# Exploring a minibinder's interface with a bacterial endonuclease

The starting design is a 66-residue minibinder that lays two helices against a putative bacterial endonuclease. All structures and outcomes here come from computational prediction, not from measurement.

Target sequence: MWVYIMASGWNGTLYVGVTNSLSRRIAEHREGRGSEFARQYGVSHLVYAERYDRADEAIAQEKRMKKWHRERKVALIEAANPTWRDLSDRIHLD

Starting binder: MTREEVLDLKDYFFQAHVETSDAIEILEEENAREPSPAIERMIEDLEAFRDDLTRRFIAVERYAAQ

Computed backbone of the complex, before any changes:
């Protein structure tokens, strides 16, 4: 199970999620599910990912992070990824 | 509104838009398995809600750009 943050780019729009398949979920974000809005304003860069062995821990963390003010999410991203690199090619997904 | 407040609202509306799409997918899978007018109505209602989220996101963008 993965807790992750997607971004539209450096300091862009953020999305917090949890998934059992990071590769599938990233593809869904990039495709926008056929939504013209989602494609136009797409949040397609993986900027943070953390693997959890227990699903309940991952879900609890995702719920906490969704309540954070933006600055705390940004601090979390920048602690390990200060340049907001797209991590999708650097993490063994699934 | 401050820049941070603008970004918080956009994040919120985009997050909700994605989550609504997830819910629609669940309902669409159930409706494919066992068709139901009640489920079709739920899908329609969520699609309208998602359209409203789109309008709200764009409204925040336009306000910030003035």

The binder's first helix makes most of the contact. Asp11 and Gln15 hydrogen-bond to the backbone of a target strand, Phe14 rests against target Thr13, Phe37 and Val43, and acidic side chains pair with target Arg25, Arg33, Lys66 and Arg70. The second helix leans on target Phe37 and Tyr41.

Each trial makes substitutions in the reference, the best binder so far, and is compared with it.

## Trial 1: Gln15→Asn

Gln15 touches target Tyr15 and Lys66 and hydrogen-bonds to the Val16 backbone. Does shortening it to asparagine cost any binding?

Prediction: No cost; binding holds, and the reference stays.

Asn15 keeps target Tyr15 and bonds to the target's Leu14 backbone instead, which may compensate.

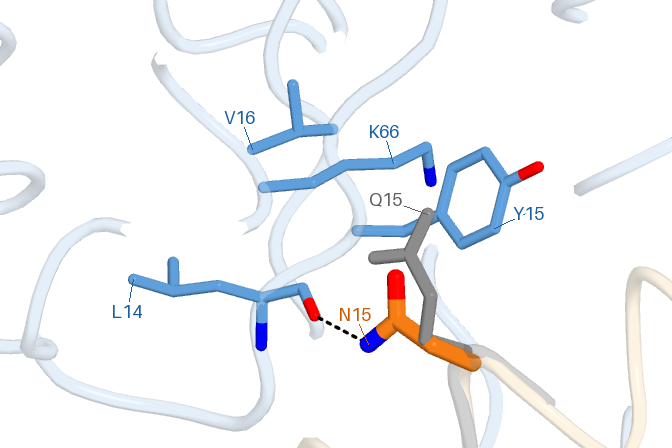
Gln15→Asn, with the old side chain gray, the new one orange, and target Leu14, Tyr15, Val16 and Lys66 blue. Throughout, dashed lines are the polar contacts of just the one model drawn; the description keeps to bonds found in a majority of the models.

## Trial 2: Phe14→Leu and Gln15→Thr

Phe14 meets target Thr13, Phe37 and Val43, while Gln15 reaches target Tyr15, Val16 and Lys66. Would you expect these substitutions to loosen the hold?

Prediction: No, the hold is about the same. Neither is kept.

Leu14 trades target Phe37 for Gly42, and Thr15 retains only target Tyr15. Neither the binder's ring nor its amide seems essential here.

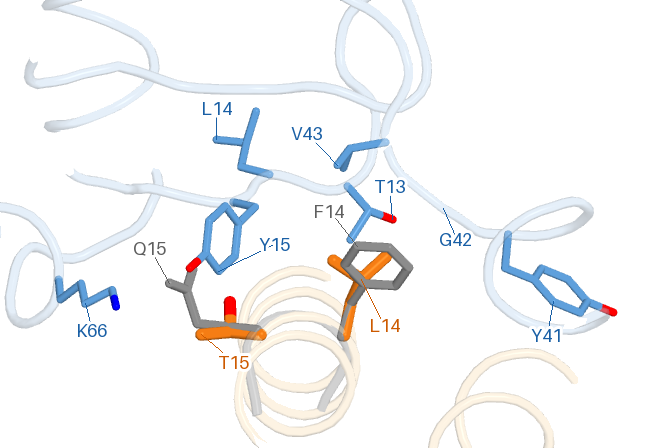
Phe14→Leu and Gln15→Thr beside target Thr13, Tyr15, Gly42 and Val43.

## Trial 3: Phe14→Ile

Does replacing Phe14 with isoleucine improve complementarity with the patch it covers, target Thr13, Phe37 and Val43?

Prediction: No, binding worsens sharply.

Ile14 keeps those partners and adds target Ala38, while binder Glu61 gains a hydrogen bond to target Tyr41, so the contacts don't explain the drop. Isoleucine branches nearer the backbone than leucine and may suit this helix less well.

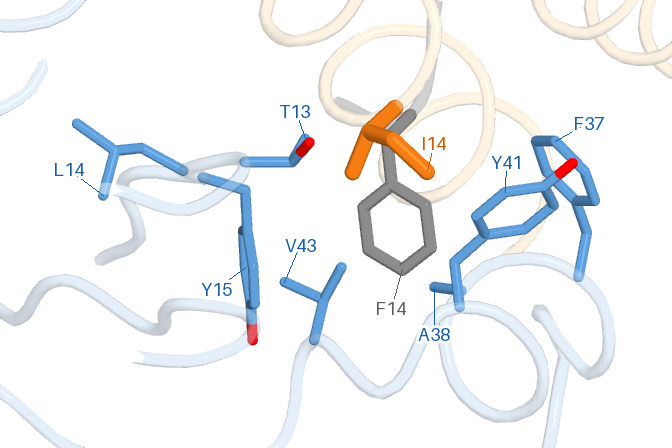
Phe14→Ile among target Thr13, Phe37, Ala38 and Val43.

## Trial 4: Lys10→Ala

Lys10 only grazes target Thr13. Where does alanine belong: stronger binder, weaker binder, or no change?

Prediction: A much weaker binder.

Ala10 has no lasting target contact, and farther along the helix, Asp22 and Glu25 lose their salt bridges to target Arg33. Lysine may help seat the helix indirectly.

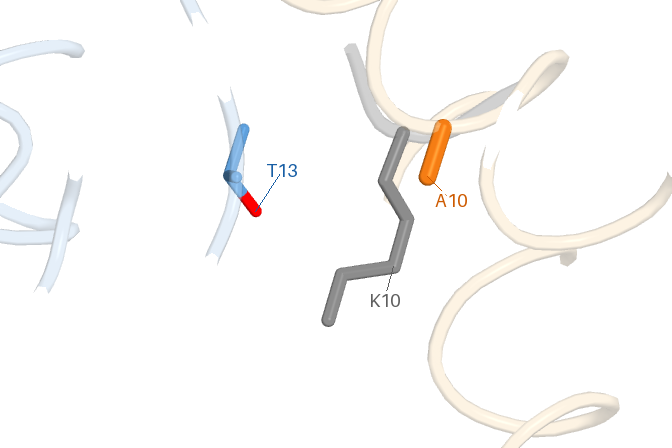
Lys10→Ala near target Thr13.

## Trial 5: Asp11→Leu

Asp11 touches target Leu14, hydrogen-bonds to its backbone and forms a salt bridge with target Arg70. Quick check on leucine: gain, loss, or wash?

Prediction: A large loss.

The binder's placement becomes too uncertain to read contacts from. The likely cause is that leucine can make neither polar interaction.

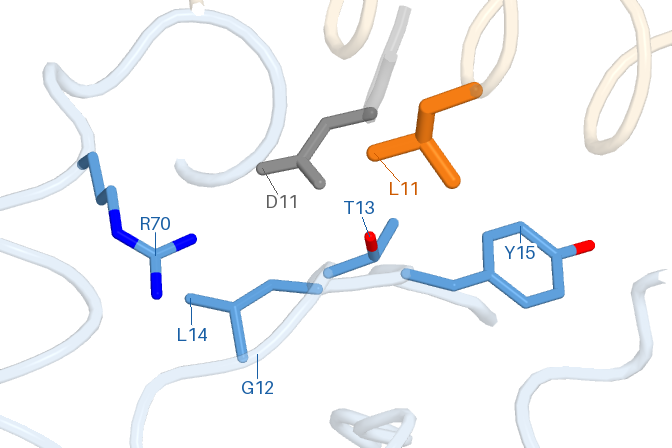
Asp11→Leu with target Thr13, Leu14 and Arg70.

## Trial 6: Leu7→Ile and Thr54→Ser

Leu7 lies against target Arg70, and Thr54 against target Phe37. Would you expect these conservative substitutions to help the binder engage?

Prediction: No, they should hinder engagement.

Both new residues keep their partners. Altered branching at position 7 or the missing methyl at 54 could loosen the fit, but the effects can't be separated.

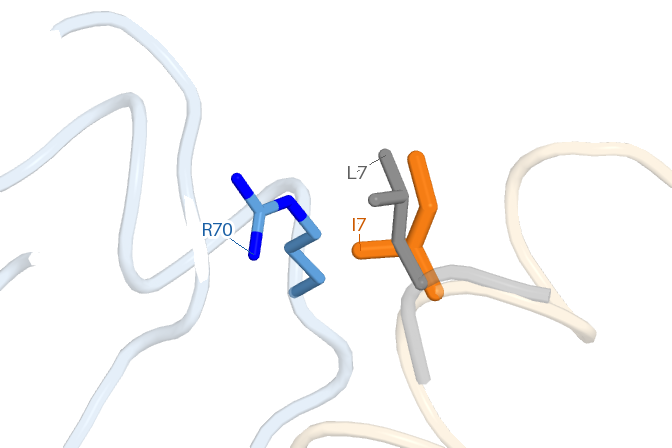
Leu7→Ile beside target Arg70.

## Trial 7: Lys10→Leu and Gln15→Asp

Lys10 brushes target Thr13, and Gln15 contacts target Tyr15, Lys66 and the Val16 backbone. Does this pair cost us anything?

Prediction: Yes, binding weakens.

Asp15 gains a salt bridge to target Lys66 but gives up the backbone bond, and Leu10 finds no stable partner. Given trial 4, removing lysine is a plausible culprit, though aspartate may contribute.

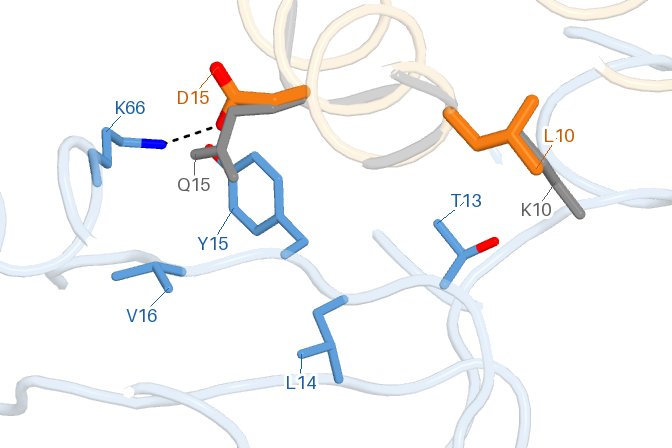
Lys10→Leu and Gln15→Asp with target Thr13, Tyr15, Val16 and Lys66.

## Trial 8: Asp11→Gln

Asp11 links the target's Leu14 backbone and Arg70. Would you expect polar, uncharged glutamine to loosen the hold?

Prediction: Yes, it loosens greatly.

Gln11 still touches target Leu14, but the hydrogen bond and salt bridge are gone. Together with the leucine result, this suggests the site needs aspartate's charge, its short reach, or both.

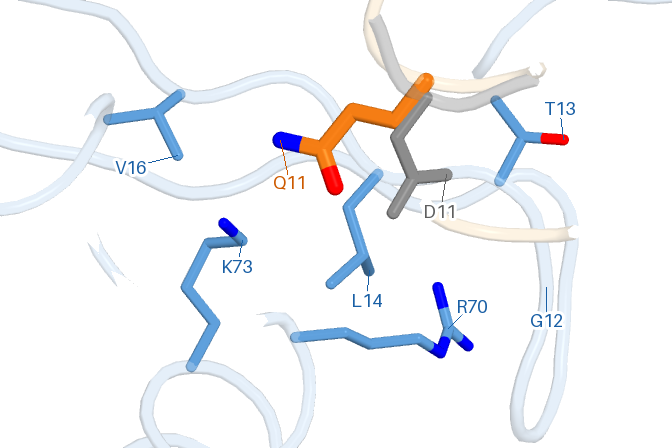
Asp11→Gln near target Leu14, Val16 and Arg70.

## Trial 9: Asp8→Glu

Asp8 hydrogen-bonds to the backbone of target Arg70. Does a longer acid improve complementarity?

Prediction: Yes, binding improves, and this becomes the reference.

Glu8 preserves the bond and also nestles against target Arg70. Its extra methylene probably adds contact without sacrificing the polar anchor.

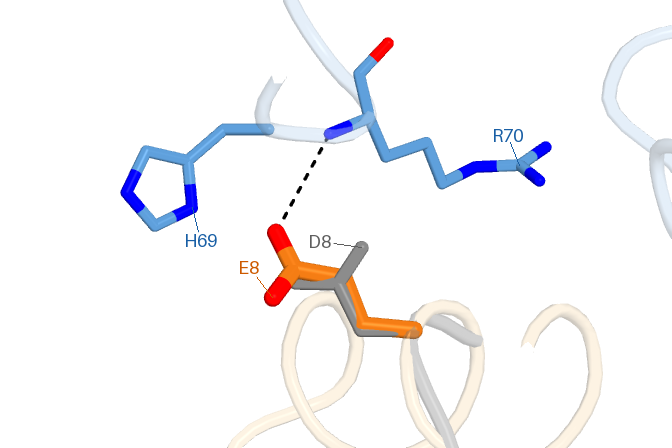
Asp8→Glu beside target His69 and Arg70.

## Trial 10: Phe57→Met

Phe57 presses against target Phe37 and Tyr41. Which bin does methionine fall into: stronger, weaker, or no change?

Prediction: Far weaker.

Met57 reaches the same residues, but a flexible chain probably matches these aromatic rings less well than a flat, rigid ring does.

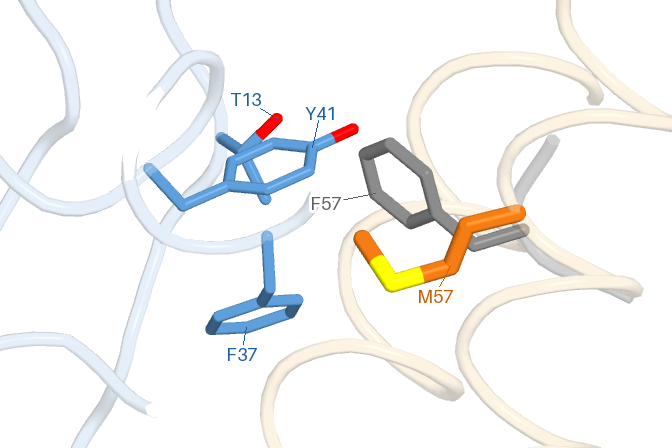
Phe57→Met with target Thr13, Phe37 and Tyr41.

## Trial 11: Leu7→Lys and Glu61→Arg

Leu7 rests on target Arg70, while Glu61 skims target Tyr41. Are positive charges here a gain, a loss, or a wash?

Prediction: A heavy loss.

Lys7 stays against target Arg70, and Arg61 settles onto target Tyr41. Added positive charge may be unwelcome on this basic target surface, though neither substitution can be singled out.

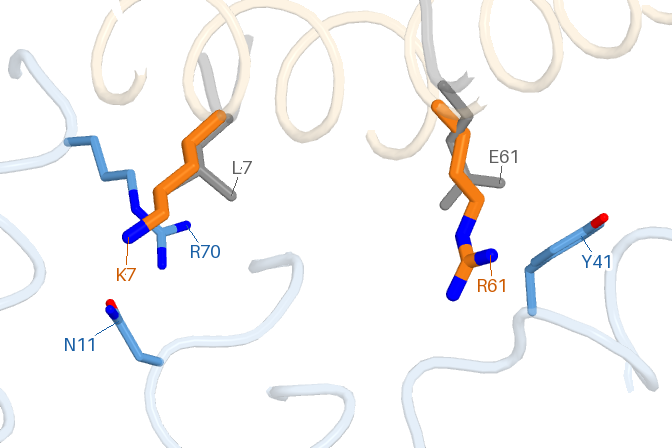
Leu7→Lys and Glu61→Arg with target Asn11, Tyr41 and Arg70.

## Trial 12: Thr54→Glu

Thr54 contacts target Phe37. Would you expect glutamate to help the binder engage?

Prediction: Yes, it should help. Glu54 joins Glu8 in the reference.

Glu54 still meets target Phe37, and binder Ile58 now does too. No new salt bridge appears, so the benefit may come from glutamate's longer chain or its greater preference for helices.

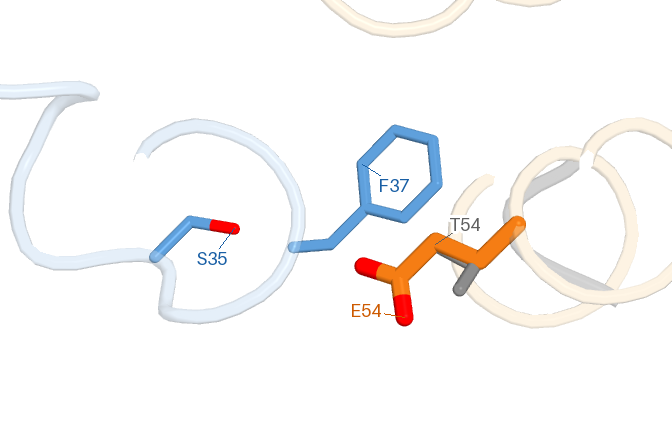
Thr54→Glu near target Ser35 and Phe37.

## Trial 13: Ile58→Thr

Ile58 now sits against target Phe37 and Tyr41. Does smaller, more polar threonine cost any binding?

Prediction: No cost; binding holds. The reference keeps isoleucine.

Thr58 hardly reaches target Phe37, but binder Glu61 gains a hydrogen bond to target Tyr41, perhaps offsetting the lost packing.

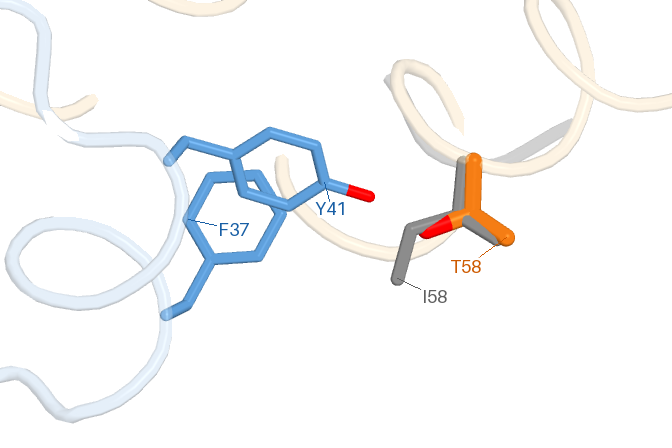
Ile58→Thr beside target Phe37 and Tyr41.

## Trial 14: Ser21→Glu

Ser21 makes only glancing contact with target Arg33. Would you expect glutamate to loosen the hold?

Prediction: Yes, it loosens.

Glu21 lies against the arginine without forming a salt bridge. Meanwhile, binder Glu8 loses a hydrogen bond to target His69, and Ile58 leaves target Phe37. The larger residue may nudge the binder out of position.

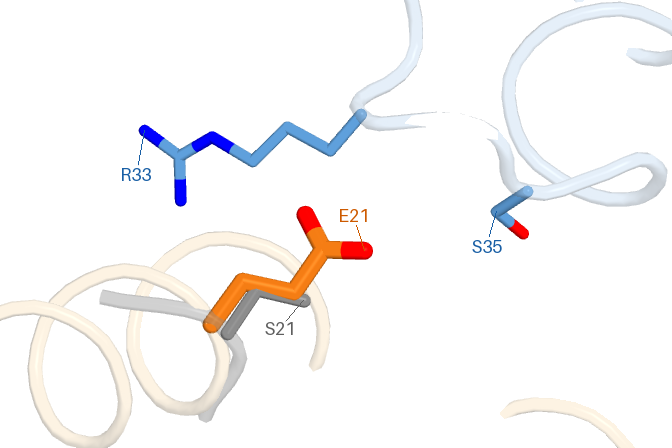
Ser21→Glu near target Arg33 and Ser35.

## Trial 15: Leu7→Lys and Phe14→Met

Leu7 touches target Arg70, and Phe14 now spans target Thr13, Tyr15, Phe37, Gly42 and Val43. Does this pair improve complementarity?

Prediction: No, binding worsens.

Met14 exchanges target Tyr15 and Gly42 for Ala38 and Tyr41, and binder Asp22 loses its bridge to target Arg33. Lys7 puts positive charge beside target Arg70, so repulsion may contribute, though methionine's share is unknown.

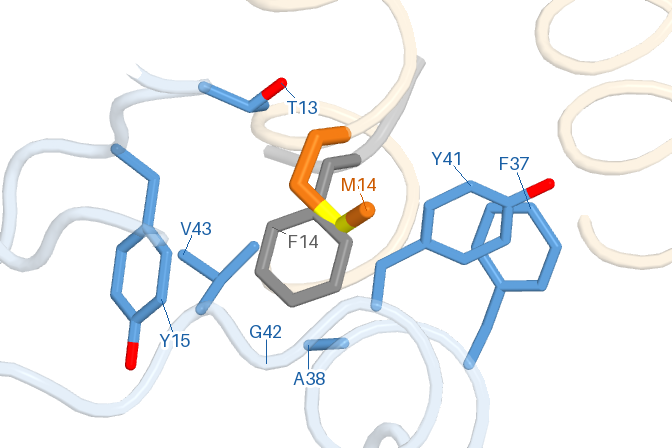
Phe14→Met among target Thr13, Phe37, Ala38, Tyr41 and Val43.

## Trial 16: Glu25→Gln

Glu25 forms a salt bridge with target Arg33. Does its neutral counterpart give a stronger binder, a weaker one, or no change?

Prediction: A weaker binder.

Gln25 hydrogen-bonds to the arginine instead, apparently giving up charge attraction without enough in return.

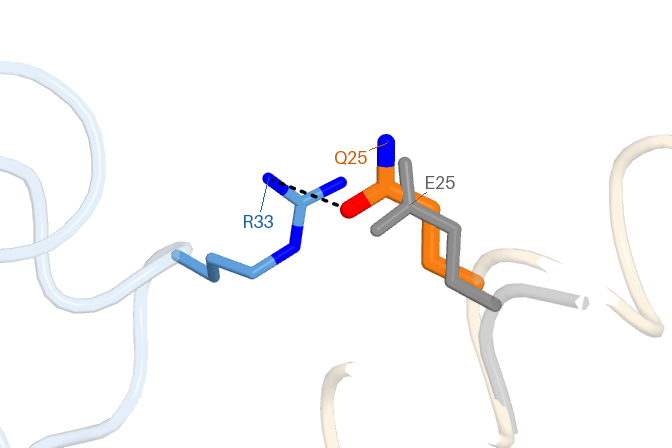
Glu25→Gln beside target Arg33.

## Trial 17: Val18→Tyr

Val18 rests on target Tyr15. Is a bulky tyrosine a gain, a loss, or a wash?

Prediction: A loss.

Tyr18 keeps that contact, reaches target Arg25, His29 and Arg33, and bonds to the target backbone at Glu28 and His29. However, binder Glu8 loses its bond to target His69, and Ile58 slips off target Phe37. Accommodating the ring may disturb the wider fit.

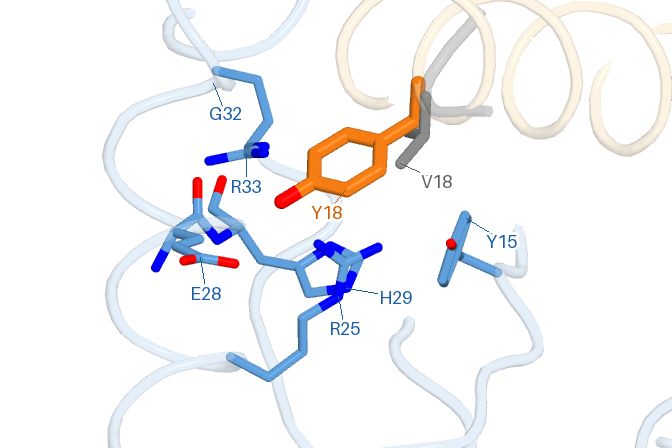
Val18→Tyr among target Tyr15, Arg25, Glu28, His29 and Arg33.

## Trial 18: Glu25→Val and Ala64→Gly

Glu25 pairs with target Arg33, while Ala64, on the second helix, has no consistent target contact. Would you expect these substitutions to help engagement?

Prediction: Yes, they should help, and both enter the reference.

Val25 and binder Ser21 now pack against target Arg33, while Gly64 stays out of contact. Nonpolar packing along the arginine may repay the lost salt bridge as glutamine's hydrogen bond does not, but neither substitution is tested alone.

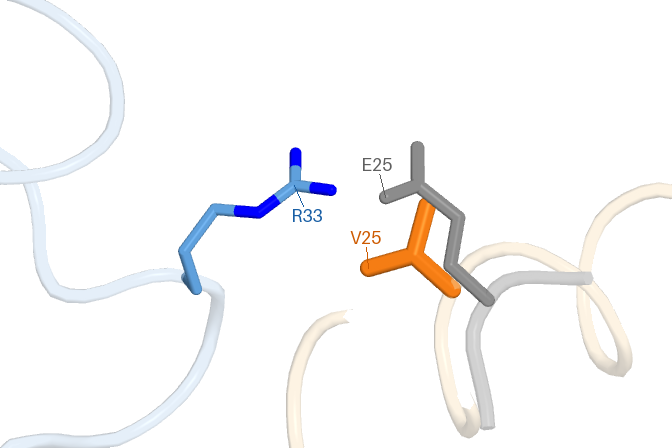
Glu25→Val beside target Arg33.

## What this target wants

The best design carries Asp8→Glu, Glu25→Val, Thr54→Glu and Ala64→Gly. It is predicted to bind far better than the start, with a confidently modelled interface.

Final binder: MTREEVLELKDYFFQAHVETSDAIVILEEENAREPSPAIERMIEDLEAFRDDLERRFIAVERYGAQ

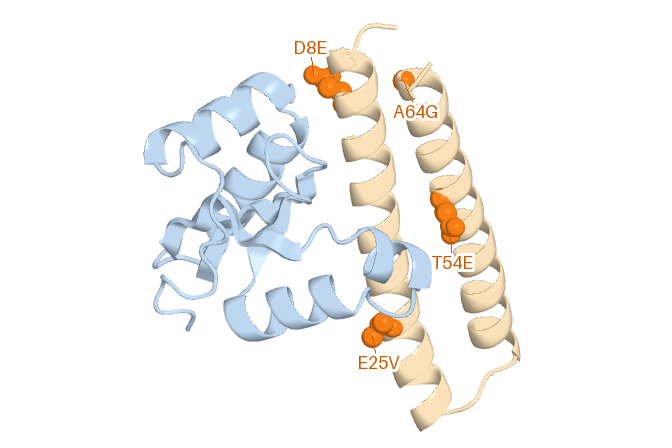
The final complex, with the target pale blue, the binder pale orange and side chains that differ from the start as orange spheres.

On the first helix, the predictions favor well-placed acids: Asp11 for the target's Leu14 backbone and Arg70, and Glu8 for target His69 and Arg70. Binder Glu19 and Asp22 also form salt bridges, though neither is varied. Beside target Arg33, they favor serine over glutamate at position 21, and valine (tested with Gly64) or glutamate over glutamine at 25.

Around target Phe37 and Tyr41, they favor an aromatic Phe57, glutamate at 54 and phenylalanine at 14, where leucine is tolerated alongside Thr15. Binder positions 15 and 58 allow some latitude. Lys10 is worth keeping despite its slight initial contact, and in the final model it hydrogen-bonds to target Tyr41. Leu7 also looks safest unchanged, although its replacements all come paired with other substitutions.

The predictions argue against neutralizing Asp11, placing isoleucine at 14 or tyrosine at 18, and, more tentatively, adding positive charge. Extra local contact seems worthwhile only when the rest of the interface stays well seated.